Engineer: The target is an MmcQ/YjbR family DNA-binding protein from Sphingosinicellaceae, possibly a single domain of it. The site is a mostly helical surface with adjoining loops, and the binder is a nanobody.

Target sequence: MPNDLAALESRLRARALAYPEAWEDFPWGERVVKVRKKIFLFLYRTDEALTAGTKLPVSHEFARMFDACTPTGYGLGKSGWITTRLTPATDFDPGLLEDWLDESYRTIAPRTLVKSLP

Starting nanobody: QVQLQESGGGLVQAGGSLRLSCAASGSISGYILLGWYRQAPGKEREFVATITSSGRTYYADSVKGRFTISRDNAKNTVYLQMNSLKPEDTAVYYCAVSFLPTERGGGPKEYWGQGTQVTVSS

Predicted structure:
């Protein structure tokens, strides 16, 4: 079955906003989700693709084994940010993006908030 | 801290099966990746399979459909079931875990086992 990009966007957005003190902003017209002042998710959809950016200090080398995943531009890839681009035809487990969202949040958020997670 | 102990390697004929085990000592909170890698003589170490903390599994194309990774959380043990073995699967197989400590130590951590030899004869 082809990916439903709008449904995936909604799924990831909802999951991201459920984290403690998560809030969304549109600093360049594109959605980001932040904790305090720091971004832990870039999430952008067009008719052609869903793009998600997550900070992956542990998983970044594993992520690069997927054709859909590349180091994030603008120098962010050097700090472990990975951009994942999914078209309707991309063979990729969206549950992996939820795992990566969790890693990204735990990396970015203050330790007190991370300790409150299950 | 964490020590990893692989077992189950050995010599097997092509077409045969082996099951590798990786037992972790001590407590590791917040595993992010747990997986198997292999290194054949004269080659670089390559990814074989991984299982995430949520239980999702991923495989190298060369082993997909033949190998199965699984985890027993109660025993802190990860398995690699290797079926339909081929001579090109001959390698030292390593277990590794990667995680982000929530306390002291800061950055990401990686622990590796000593490796277990798998030899597949034709």
């Amino acid at each position: 079955m082809p990916n439903d990009l709008a449904a995936l966007e909604s799924r990831l957005r909802a999951r991201a906003l459920a984290y403690p003190e998560a809030w969304e902003d549109f600093p360049w017209g594109e959605r980001v989700v932040k904790v305090r002042k720091k971004i832990f998710l870039f999430l952008y959809r067009t008719d052609e693709a869903l793009t998600a950016g997550t900070k992956l200090p542990v998983s970044h080398e594993f992520a690069r084994m997927f054709d859909a995943c590349t180091p994030t531009g603008y120098g962010l890839g050097k700090s472990g940010w990975i951009t994942t681009r999914l078209t309707p035809a991309t063979d990729f487990d969206p549950g992996l993006l939820e795992d990566w969202l969790d890693e990204s949040y735990r990396t970015i958020a203050p330790r007190t908030l991370v300790k409150s997670l299950p | 801290q964490v020590q990893l102990q692989e077992s189950g390697g050995g010599l097997v004929q092509a077409g045969g099966s082996l099951r590798l085990s990786c037992a972790a000592s001590g407590s590791i909170s917040g595993y992010i990746l747990l997986g198997w890698y292999r290194q054949a003589p004269g080659k670089e170490r390559e990814f074989v399979a991984t299982i995430t903390s949520s239980g999702r599994t991923y495989y190298a194309d060369s082993v997909k459909g033949r190998f199965t990774i699984s985890r027993d959380n109660a025993k802190n043990t990860v398995y690699l079931q290797m079926n339909s073995l081929k001579p090109e699967d001959t390698a030292v197989y390593y277990c590794a875990v990667s995680f982000l400590p929530t306390e002291r130590g800061g950055g990401p951590k990686e622990y590796w086992g000593q490796g277990t030899q798998v030899t597949v004869s034709s």

How do they meet?

Analyst: Every structure and binding effect here is computed, not measured. Numbering runs sequentially along each chain. Binder L33, F47, T50 and Y58 gather around target F62, while binder I32, L100 and P108 cover target P57 and V58. Binder T52, S54 and R56 make polar contacts with target D99.

Engineer: Could I32->F + L100->A strengthen binding?

Analyst: No, it likely weakens it. In the parent, the best design so far, binder I32 rests against target V58 and E103, and binder L100 against target P57 and T107. The variant cannot be placed reliably. Crowding at one position or lost coverage at the other could be responsible.

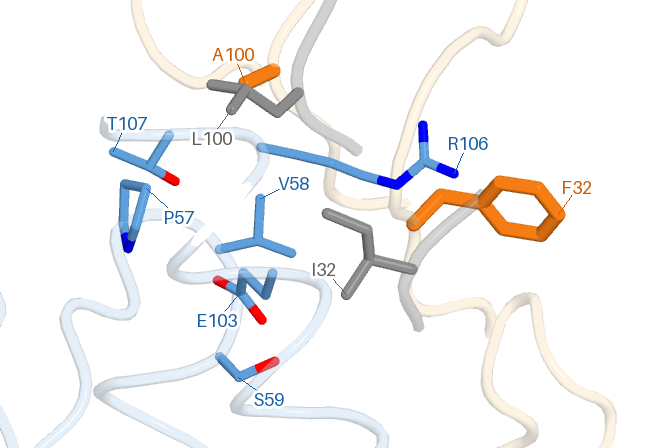
I32->F + L100->A near target P57, V58, E103 and T107, with old side chains gray, new ones orange and target residues blue. Dashes in these pictures mark polar contacts in a single prediction; the text counts only contacts that most of the models share.

Engineer: Does F99->Y + G106->Y help, hurt or do neither?

Analyst: It is predicted to be neutral. Binder residue 99 grazes target V58 with either ring, and binder Y106 loses glycine's faint contact with target R111. Binder R56 gains a salt bridge to target E98, without evident benefit.

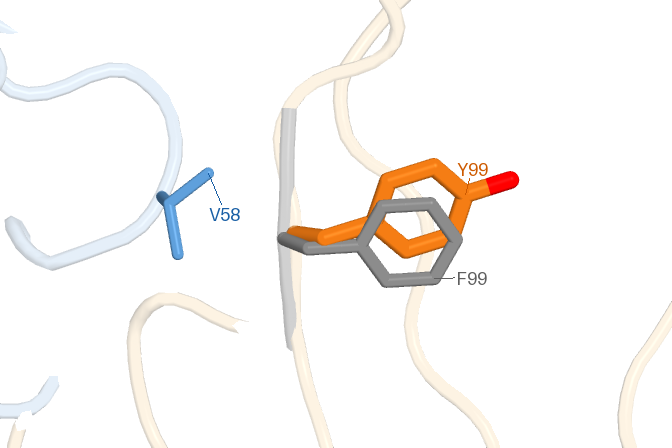
F99->Y beside target V58.

Engineer: What is the expected outcome of R104->P?

Analyst: Binding is likely much improved, and this becomes the parent. Binder R104 has no lasting target contact, while proline brushes target R111. Binder L100 shifts from target T107 to R106, and binder Y58 leaves target F66. Proline may stiffen CDR3, and it removes a positive charge near a target arginine.

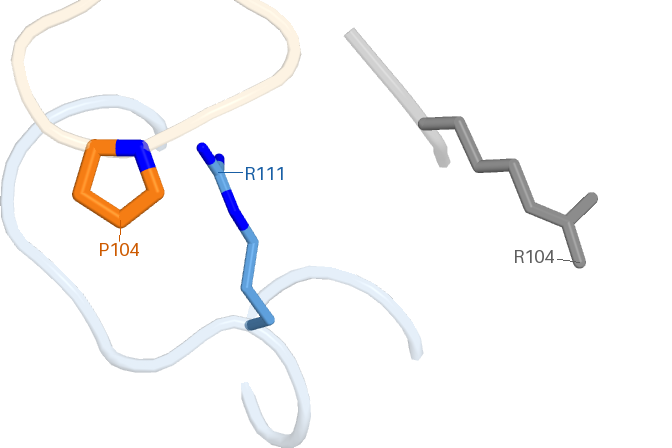
R104->P near target R111, with the old binder overlaid on the new pose.

Engineer: After L100->I + P101->T, how well does it bind?

Analyst: Probably far less well. Binder I100 keeps target P57 but trades R106 for T107, and binder T101 loses proline's packing on P57. Binder L33 gains target S59 and binder Y58 regains target F66, yet neither compensates. Either substitution could be responsible.

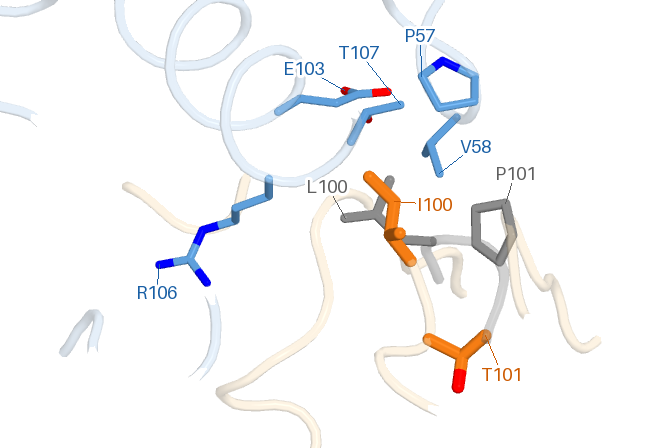
L100->I + P101->T near target P57, R106 and T107.

Engineer: Could L33->V raise affinity?

Analyst: No, it likely lowers it sharply. Binder L33 spans target V58 and F62, whereas valine reaches only V58. This CDR1 position seems to need leucine's length to reach the aromatic ring.

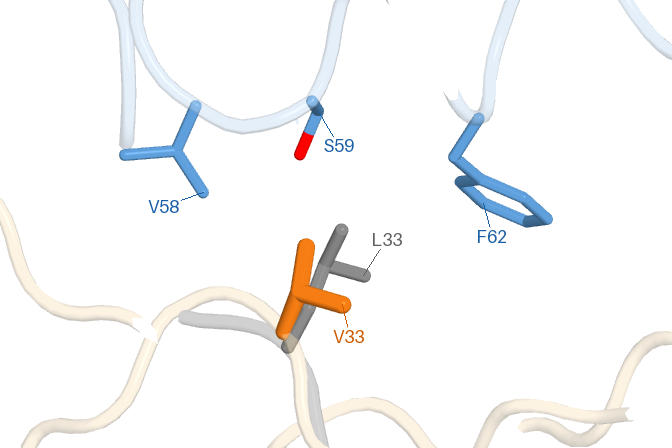
L33->V beside target V58, S59 and F62.

Engineer: How would you rate T102->S?

Analyst: It is predicted to hurt badly. Binder residue 102 keeps its backbone hydrogen bond to target R111. However, binder L100 slips from target R106 to T107 and binder L33 picks up target S59, as in the starting design. The effect may lie in how the loop sits.

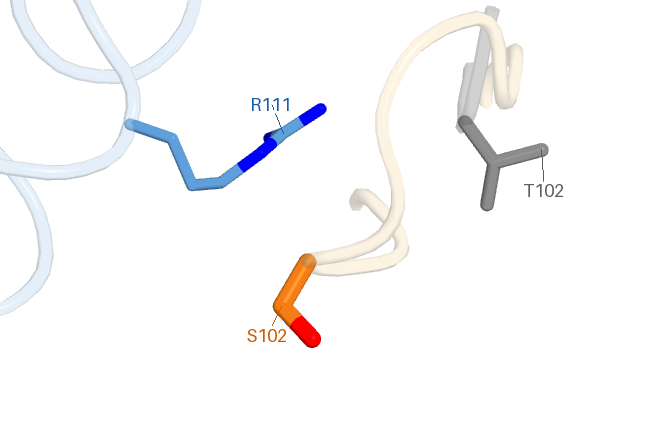
T102->S near target R111, with the old binder overlaid on the new pose.

Engineer: How does T102->V compare with the parent?

Analyst: Binding is likely much impaired. Valine keeps that backbone bond and adds packing on target K115, while binder Y58 regains target F66. But binder L33 and L100 shift as they do with serine. Neither threonine's hydroxyl nor its branched shape alone appears to preserve the parent's arrangement.

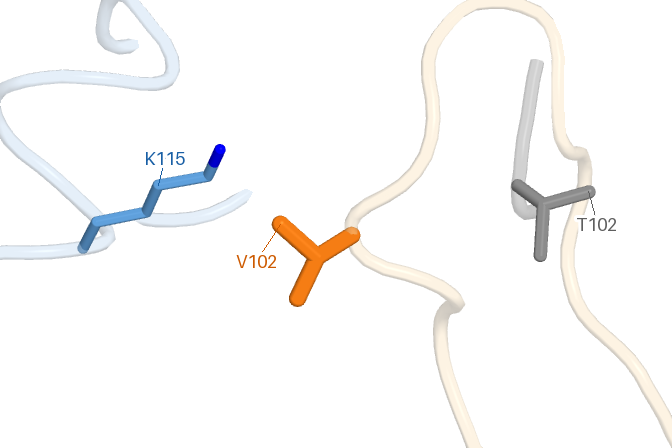
T102->V near target K115, with the old binder overlaid on the new pose.

Engineer: How well does it bind with T52->L?

Analyst: Probably better than before, and the substitution is kept. Binder residue 52 exchanges a hydrogen bond to target D99 for packing against it, and binder R56 gains a hydrogen bond to the backbone of target G95. With binder S54 and R56 already serving the carboxylate, filling space here may be worth more than another polar partner.

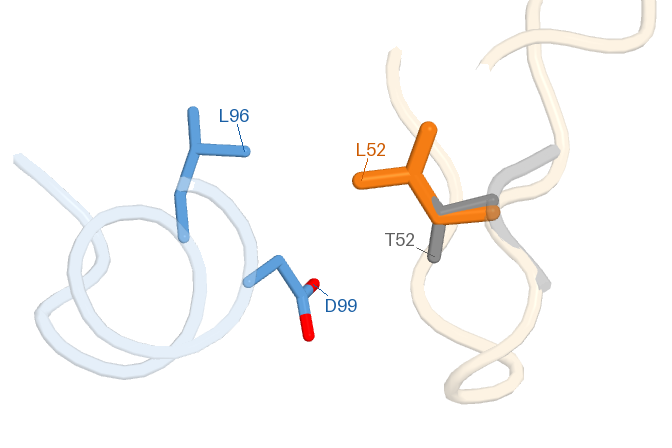
T52->L beside target L96 and D99.

Engineer: Could I32->R + L52->T tighten binding?

Analyst: No, it likely weakens it greatly, and no reliable pose emerges. The parent packs binder I32 on target V58 and E103, and binder L52 on target D99. Threonine undoes the previous gain, and arginine may fit poorly against V58 despite the nearby acid, though it is not tested alone.

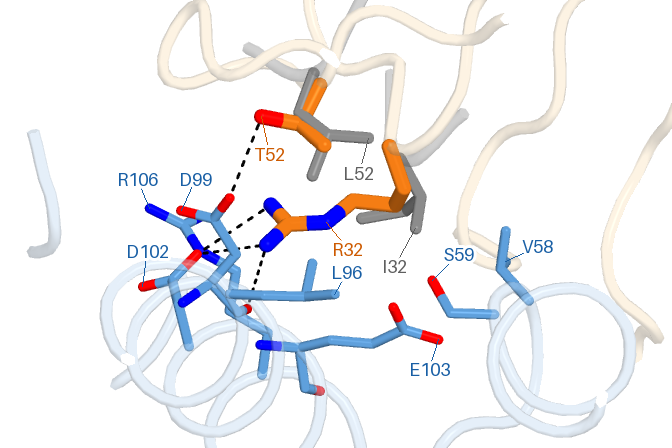
I32->R + L52->T near target V58, D99 and E103.

Engineer: Is binder E103->K helpful, harmful or neutral?

Analyst: Neutral, by prediction. Glutamate and lysine both just skim target R111, so this position seems too peripheral for its charge to matter much.

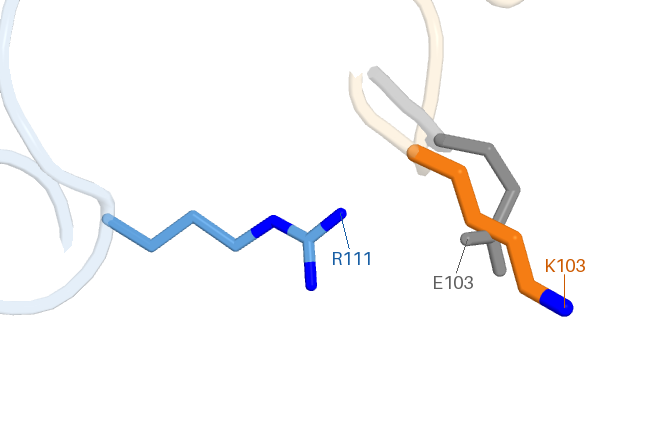
Binder E103->K near target R111.

Engineer: What do you expect from Y58->W?

Analyst: Likely much poorer binding than the parent's. Both rings pack on target F62, F66 and L96, but tryptophan merely leans on target D93, where tyrosine makes a hydrogen bond. That loss, or the added bulk, apparently outweighs binder P101 packing on target P57 and a new salt bridge from binder E103 to target R111.

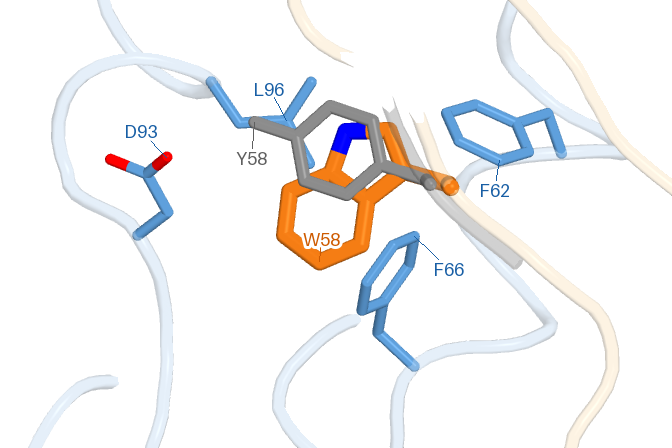
Y58->W among target F62, F66, D93 and L96.

Engineer: After I32->L + L52->F, where does binding stand?

Analyst: Probably far below the parent's. Binder L32 loses isoleucine's contacts with target V58 and E103. Binder F52 reaches beyond target D99 to F62 and L96, while binder L33 loses F62.

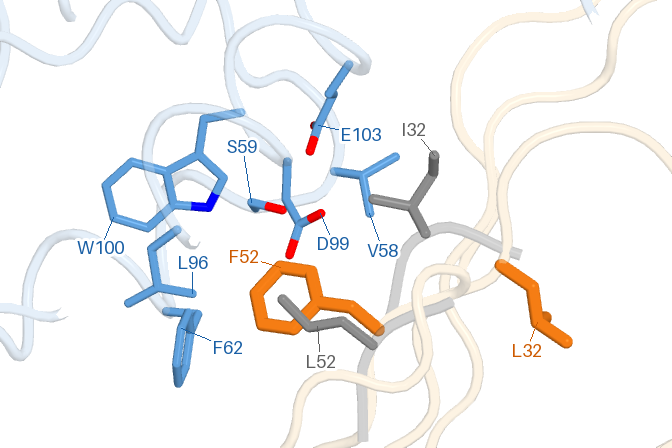
I32->L + L52->F near target V58, F62, L96, D99 and E103.

Engineer: Could L52->F alone improve binding?

Analyst: No, it likely reduces it, though less severely. The ring again adds target F62 and L96, and binder Y58 gains packing on target D93, so the contacts don't explain the loss. Phenylalanine may be too bulky. The comparison suggests that I32->L does harm of its own in the pair.

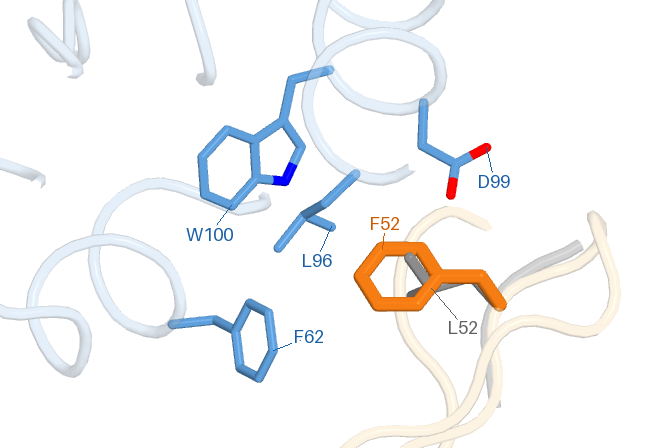
L52->F beside target F62, L96, D99 and W100.

Engineer: What is your rating of S98->G?

Analyst: It is expected to hurt. Binder residue 98 hardly meets target V58 in either form, but binder L33 and P108 both lose their packing on V58. Glycine may loosen the base of CDR3 and unsettle its neighbours.

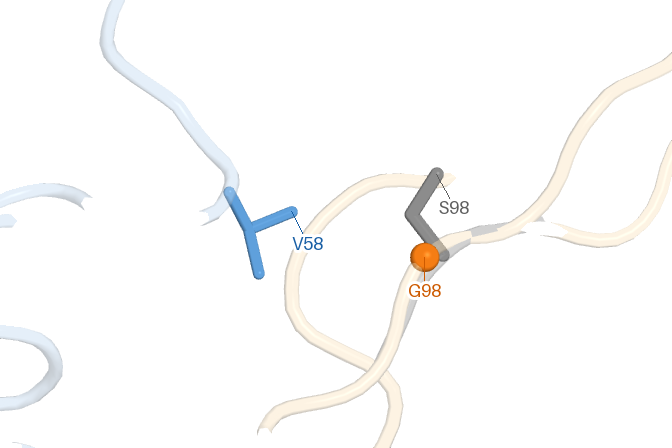
S98->G near target V58.

Engineer: How should T102->D + G107->E fare against the parent?

Analyst: Binding is likely improved, and both are carried forward. Binder D102 gives up the backbone bond and only grazes target R111, while binder residue 107 has no stable target contact before or after. The contacts don't account for the gain. Added negative charge may suit target R106 and R111, but neither substitution can be credited alone.

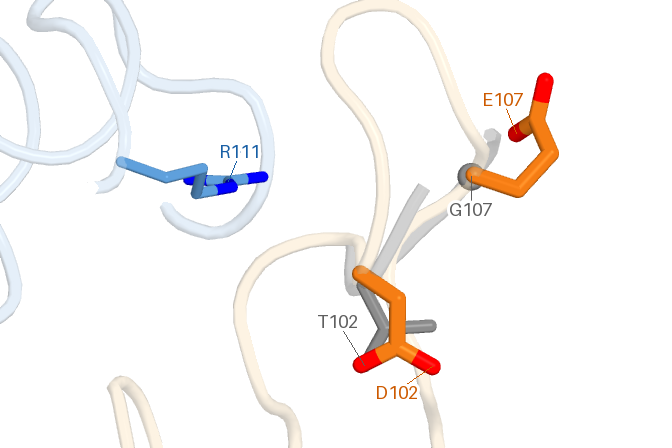
T102->D + G107->E near target R111.

Engineer: With L52->S, how well does it bind?

Analyst: Probably much less well. Serine replaces packing on target D99 with a hydrogen bond, while binder R56 loses its bond to target G95 and binder Y58 loses target F66. Together with threonine and phenylalanine, this points to a preference for a medium-sized aliphatic side chain.

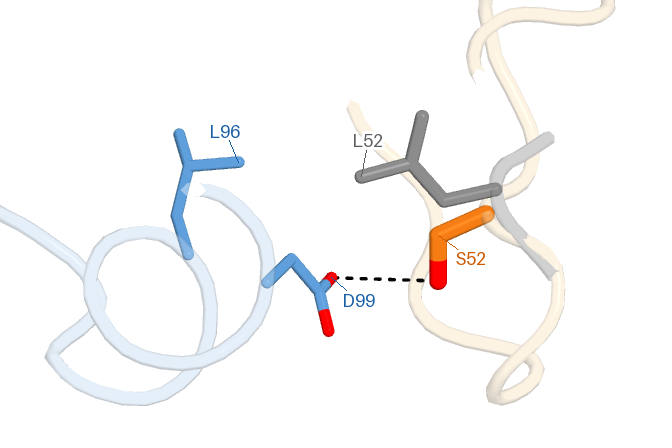
L52->S beside target L96 and D99.

Engineer: Which design comes out best overall?

Analyst: The one carrying T52->L + T102->D + R104->P + G107->E. It has a confidently modelled interface and is predicted to bind far better than the start.

Its sequence: QVQLQESGGGLVQAGGSLRLSCAASGSISGYILLGWYRQAPGKEREFVATILSSGRTYYADSVKGRFTISRDNAKNTVYLQMNSLKPEDTAVYYCAVSFLPDEPGGEPKEYWGQGTQVTVSS

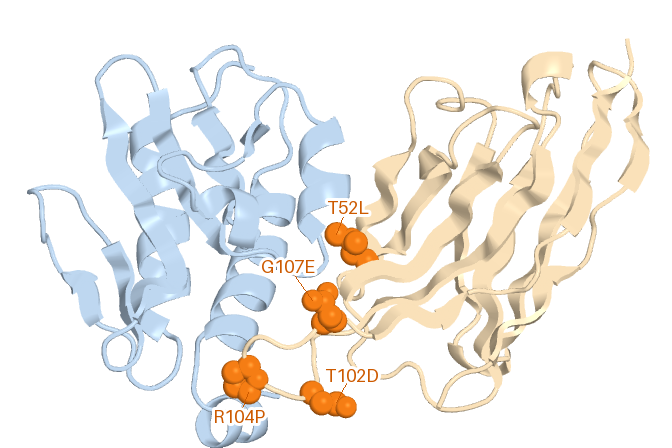
The final complex, with the target pale blue, the binder pale orange and side chains that differ from the start as orange spheres.

Engineer: So what does this target want from a binder?

Analyst: The predictions favor close hydrophobic coverage of target P57, V58 and F62. Binder I32, L33, L100 and P108 supply it, with F47 and T50 also against F62. At binder position 58 they favor tyrosine, which both packs and hydrogen-bonds to target D93. Target D93 and D99 suit binder R56, with S54 donating to D99 and leucine packing beside it at 52. In CDR3, they favor proline at 104 and the acidic pair at 102 and 107.

They disfavor shortening binder L33, enlarging Y58, putting small polar or aromatic residues at 52, glycine at 98, and serine or valine at 102. Every variant that replaces binder I32 or L100 also fares worse, though always alongside another substitution. Extra contacts alone are a poor guide here, since several variants gain them and are still predicted to bind less well.